# Nanobody variants against shikimate dehydrogenase

The target is shikimate dehydrogenase from *Sulfurisphaera tokodaii*.

Target sequence: MLEINYDTKLLGVVGENISYTLSPAIHNYSFQELGINAVYLAFDIKSDEFKEIFPGLVKIAYGLNITIPYKEIAIKYVEAQSEAKRIGAINTIFNGKGYNTDYIAIKSLVQERIDKFETCTIFGAGGAARAAIFALHDLDCSINVINRSKEKAEKLIEEMRNKNIEIKITYNCKSDIIVNSTPNPDFVPDECVNGKLVIDFVYKPVITSLIKRAQNKNIKTINGIEILVRQAMEAEKIWFGKSLEDEEVVNYLYARKLIW

Starting nanobody, numbered sequentially: EVQLLESGGGEVQPGGSLRLSCAASGFTFRNAVMSWYRQAPGKQREWVSTIDALNDTEYAESVKGRFTISRDNAKNTLYLQMSSLRAEDTAVYYCAKDGFKSTDLGLGLIIYWGQGTLVTVKP

Structure prediction before any mutation:
Amino acid sequence: MLEINYDTKLLGVVGENISYTLSPAIHNYSFQELGINAVYLAFDIKSDEFKEIFPGLVKIAYGLNITIPYKEIAIKYVEAQSEAKRIGAINTIFNGKGYNTDYIAIKSLVQERIDKFETCTIFGAGGAARAAIFALHDLDCSINVINRSKEKAEKLIEEMRNKNIEIKITYNCKSDIIVNSTPNPDFVPDECVNGKLVIDFVYKPVITSLIKRAQNKNIKTINGIEILVRQAMEAEKIWFGKSLEDEEVVNYLYARKLIW
Amino acid sequence: EVQLLESGGGEVQPGGSLRLSCAASGFTFRNAVMSWYRQAPGKQREWVSTIDALNDTEYAESVKGRFTISRDNAKNTLYLQMSSLRAEDTAVYYCAKDGFKSTDLGLGLIIYWGQGTLVTVKP
């Protein structure tokens, strides 16, 4: 471990009720292995204190990640770059600029795993669904949404239409790409596990019941830990111009029993 | 390429002791979860002991108190110290490492096995 001194760079993740986050384990390990004199902390900030504290953190930290519930409001404090501007949400700050490495992670992983697809069905209508929609839309996928609450799905459609993204509510789940953005891998019925690629945002366990079902049918997969680690390594490229290999970080977390 | 090479097997009298070694290469040893398994003649391979990257250890009930797993991260070597050996401990002992690896279908959990070393406890 590098010695903490005056030159040590301060980084961290900002959110509310984030004691469960893996980001400090990921980044502090990576900084140690890359010889980067930095420390990464969790900044658990209450919503009614965010406006007072956050501008100060942006000024003194070398870099920041942003998580729930601040990804949208944090954009007001920085200059949003590239796709983060269109998305209207950021998860990464460097040098007064805001980025969205969640989008980058999903898009790059899909491109690496599959090259021909036309249709996508996303289970769920929350924040993970929104990230998947932007990434998959930009890969020219026609997007359908299945959600237990029709009202939440309709609100998502309206929001995406205001961003020039057309999505449809459906009960037909035959698609090239199937995405679970809900907390429950079993929400995706077996008849829906039939495309070319299955994505599950759940990562505890790493090989969820959905991922296992897809692999048993010889269908390619992206699991949630791949997305989590990829977005973290992309943030490190923004901050320091280098990162570890994703697989090394995944196995570090496994060896620490932080994932299973 | 992950390589695991066991040594230290042999014949021993009941109540005796042996120390098994596993030389490891092709991965960051200090960050690995390492295990010993064994396979007696005509039986399925069974778990014996595990040591994680924090040196937390676990043992099968059949060996608890008699076997000690340890690691030397400077030498990339896993050990199993066996004592109070019994006839039912006769088996081929395997060093094992699990990890996640990218496959054609996505990320999978893979178990890597050594070649094994034979331990024979005389009747």

Every structure and binding outcome here comes from computation rather than experiment.

## 1. D52S and A53M

In the binder's CDR2, D52 forms a salt bridge with target K257, and A53 rests against target A255. How does a variant with D52S and A53M stack up against the starting design?

Result: Far behind in predicted binding, so the start remains the working design. The variant cannot be placed reliably on the target, and neither swap can be blamed alone.

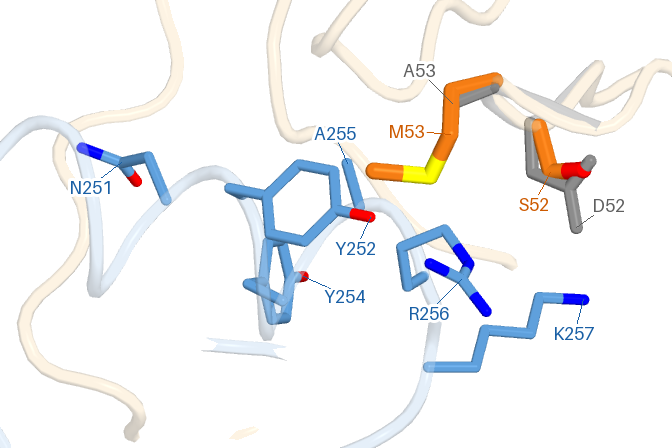
D52S and A53M laid onto the earlier pose near target A255 and K257, with old side chains gray, new ones orange and target residues blue. Here and below, any dashes link polar atoms that lie close in one sampled model; the text counts only contacts that most of the models share.

## 2. D98T

D98, in CDR3, hydrogen-bonds to target Y254. How does D98T change affinity?

Result: It is predicted to raise it, and T98 joins the working design. Threonine packs against Y254, suggesting that a neutral, partly nonpolar side chain suits this aromatic neighbor better than a charge.

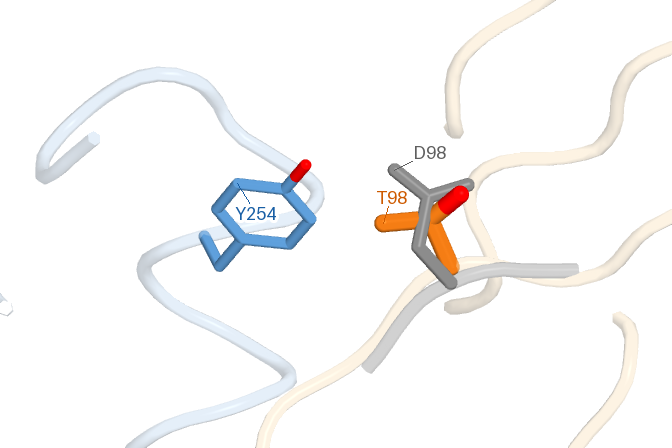
D98T beside target Y254.

## 3. D56I

In the working design, D56 of CDR2 forms a salt bridge with target K257. Weaker or stronger: the binder with D56I?

Result: Neither, by prediction, so D56 stays. Isoleucine hardly reaches K257, which suggests that the bridge adds little.

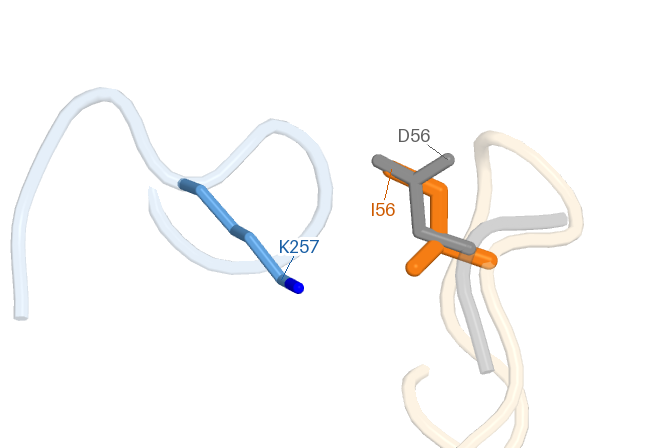
D56I beside target K257.

## 4. S102R and G108M

In CDR3, S102 makes a backbone hydrogen bond to target E247, while G108 only grazes target I207. How does a variant with S102R and G108M compare with the working design?

Result: It comes out ahead in predicted affinity, and both swaps are kept. R102 retains the backbone bond, forms a salt bridge with target E226 and lies against target R113 despite their like charges. M108 takes over from binder L105 in packing against target Q215. Either swap could explain the gain.

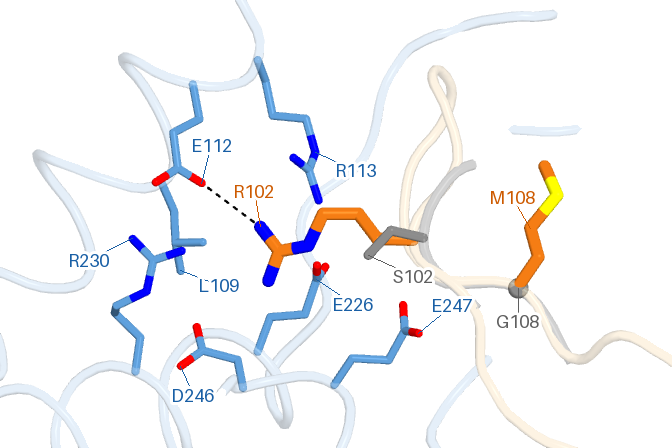
S102R and G108M, with target R113, E226 and E247.

## 5. L107P

L107, in CDR3, touches target N223 and E226 and makes a backbone hydrogen bond to target Q215. How does the L107P variant stack up?

Result: Far behind in computed binding, so L107 stays. Proline keeps the packing but loses the hydrogen bond. Binder F100 loses target I207, and binder R102 loses target R113 and E226, although binder D104 gains contacts with target R113 and K220. Proline is rigid and lacks an amide hydrogen, so it probably distorts the loop.

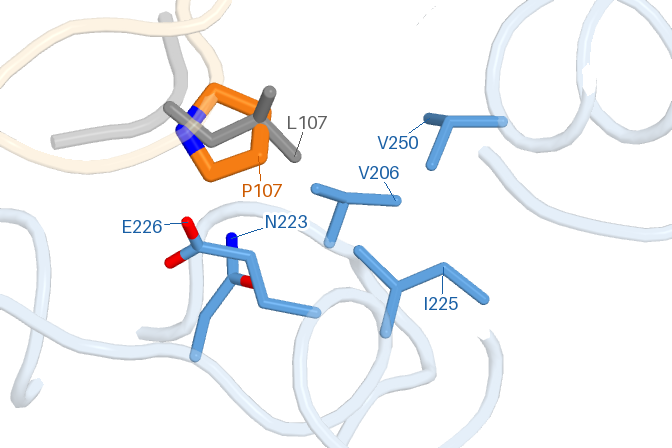
L107P near target N223 and E226.

## 6. D56S

Binder D56 still pairs with target K257. How does D56S, a swap to a small polar residue, change affinity?

Result: Predicted affinity is about unchanged, and D56 stays. Serine scarcely contacts K257, and binder R102 comes away from target R113. Again the bridge looks dispensable.

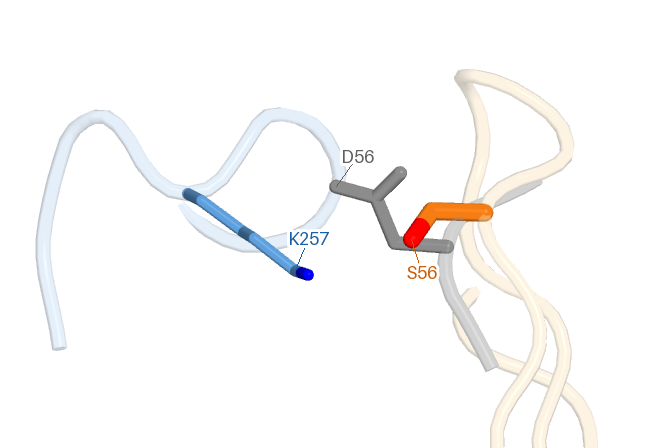
D56S beside target K257.

## 7. R102Q

Binder R102 bonds with target E226 and E247 while pressing against the positively charged target R113. Weaker or stronger: the binder with R102Q?

Result: Neither, as modelled, so R102 stays. Glutamine hydrogen-bonds to E226 and keeps the backbone bond to E247. Losing the charge may remove attraction and repulsion in similar measure.

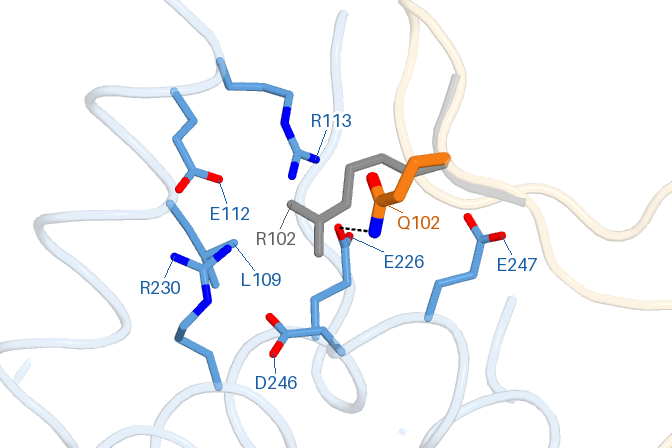
R102Q among target R113, E226 and E247.

## 8. D52N

Binder D52 lies against target K257 and forms a salt bridge with it. How does the D52N variant, similar in shape but uncharged at this position, compare with the working design?

Result: It outperforms it in predicted affinity, and N52 is carried forward. Asparagine only brushes target A255 and K257, while binder R102 loses its packing with target R113 and its bridge to target E226. These contacts do not explain the gain.

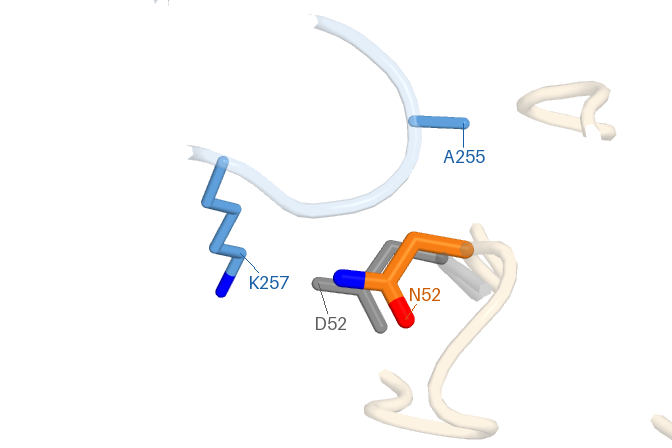
D52N near target A255 and K257.

## 9. M108S

Binder M108 rests against target Q215. How does the M108S variant stack up?

Result: Roughly level in predicted binding, so M108 stays. Serine makes only faint contact with target I207 and Q215, but binder L105 returns to Q215 and binder R102 to target R113, perhaps compensating.

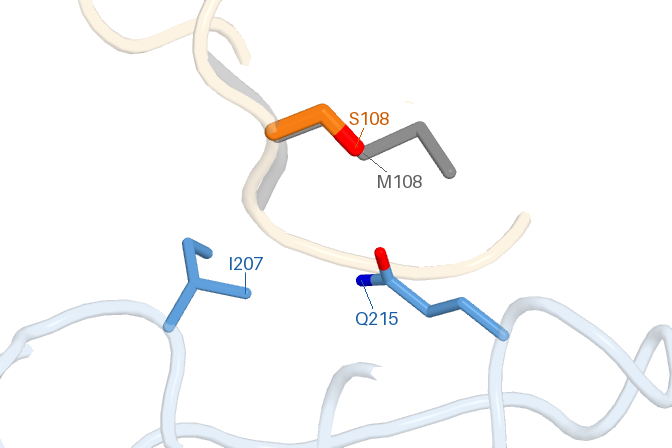
M108S near target I207 and Q215.

## 10. N52I and E58W

In CDR2, N52 lightly touches target A255 and K257, and E58 just reaches K257. How do N52I and E58W together change affinity?

Result: They are predicted to lower it, and neither is kept. Both new side chains pack against K257, binder D56 loses its bridge to that lysine, and binder R102 regains target R113. Hydrophobic bulk may suit the lysine's charge poorly, though the two swaps cannot be separated.

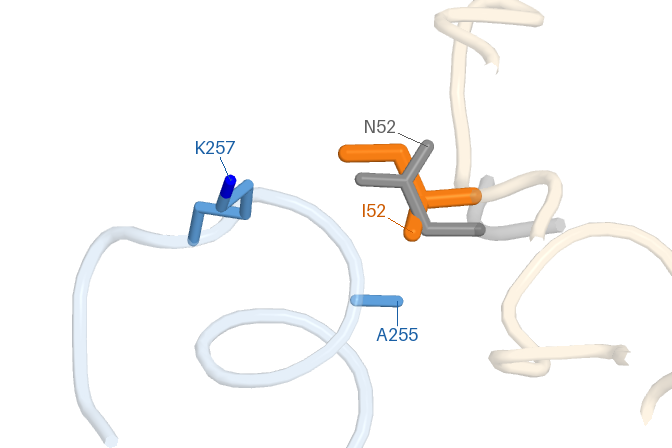
N52I near target A255 and K257.

## 11. L54F

L54, in CDR2, leans on target R256. Weaker or stronger: the binder with L54F?

Result: Weaker, by prediction, so L54 stays. Phenylalanine still meets R256, and binder R102 regains target R113, so the contacts give no clear cause. The larger, flat ring may fit less comfortably.

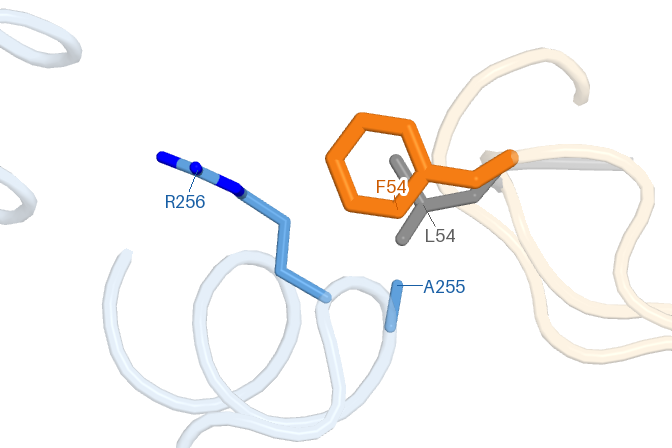
L54F near target A255 and R256.

## 12. K101R

In the working design, K101 of CDR3 only skims target E247. How does the K101R variant compare?

Result: It matches the working design closely in computed affinity, and K101 stays. Arginine has equally little contact with E247, so probably neither side chain contributes much.

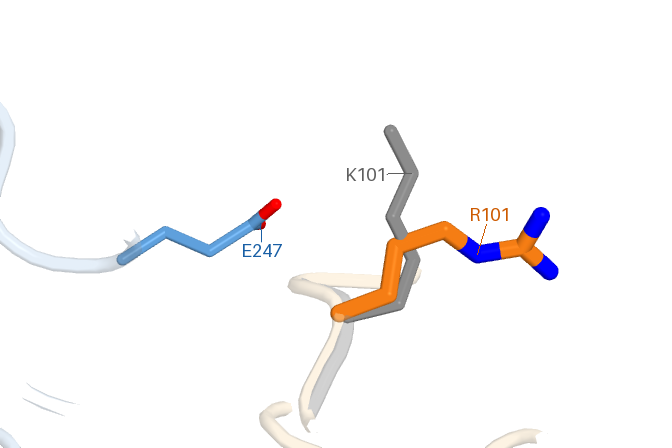
K101R beside target E247.

## 13. D56E

D56E lengthens the binder's acidic side chain that pairs with target K257. How does this variant stack up?

Result: Roughly level in modelled binding, so D56 stays. Glutamate preserves the bridge, and binder R102 regains its own with target E226, without evident benefit.

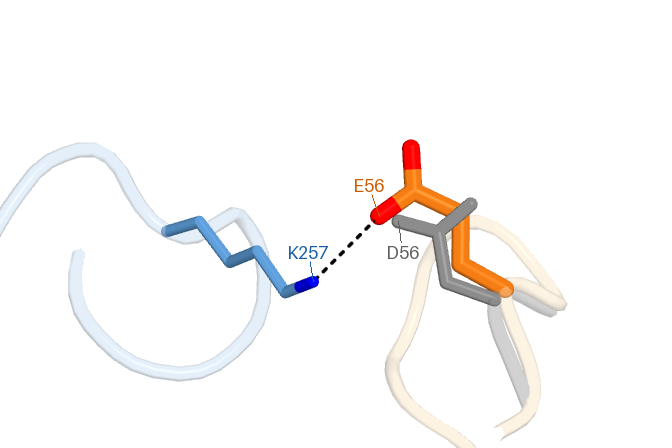
D56E beside target K257.

## 14. D56Q

D56Q replaces the same partner of target K257 with a neutral amide. How does it change affinity?

Result: It is expected to leave it about unchanged, and D56 stays. Glutamine hardly meets K257, but binder E58 now bridges to the lysine, possibly standing in. Binder R102 also gains contact with target E112.

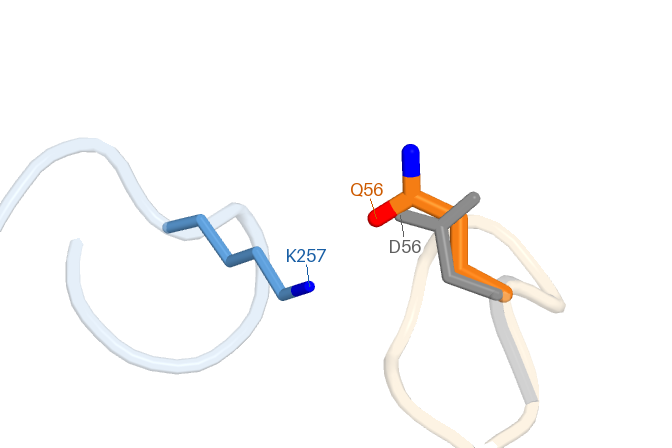
D56Q beside target K257.

## What this target wants from a binder

The best design is variant 8, which carries D52N, D98T, S102R and G108M. It ranks far above the start in predicted binding, and its interface is modelled with confidence.

Final sequence: EVQLLESGGGEVQPGGSLRLSCAASGFTFRNAVMSWYRQAPGKQREWVSTINALNDTEYAESVKGRFTISRDNAKNTLYLQMSSLRAEDTAVYYCAKTGFKRTDLGLMLIIYWGQGTLVTVKP

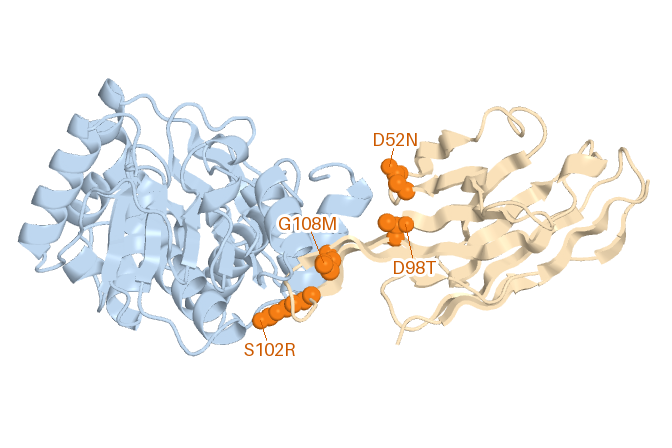
The final complex, with the target pale blue, the binder pale orange and side chains that differ from the start as orange spheres.

CDR3 carries most of the modelled interface. Binder T98, F100 and L109 gather around target Y254, and F100 also reaches target V206, I207 and V250. Backbone hydrogen bonds link binder F100, R102, L105 and L107 to target N251, E247, T221 and Q215, respectively. In CDR1, R30, N31 and V33 meet target E33, Y29 and A255, while A53 and L54 of CDR2 cover target A255 and R256.

On the binder, the predictions favor neutral threonine at 98 and asparagine at 52 over aspartate, along with leucine at 54 and 107. They tolerate varied side chains at 56, lysine or arginine at 101, arginine or glutamine at 102, and methionine or serine at 108, so a salt bridge alone is a poor guide to improvement. They disfavor phenylalanine at 54 and N52I paired with E58W, and strongly disfavor proline at 107 and D52S paired with A53M.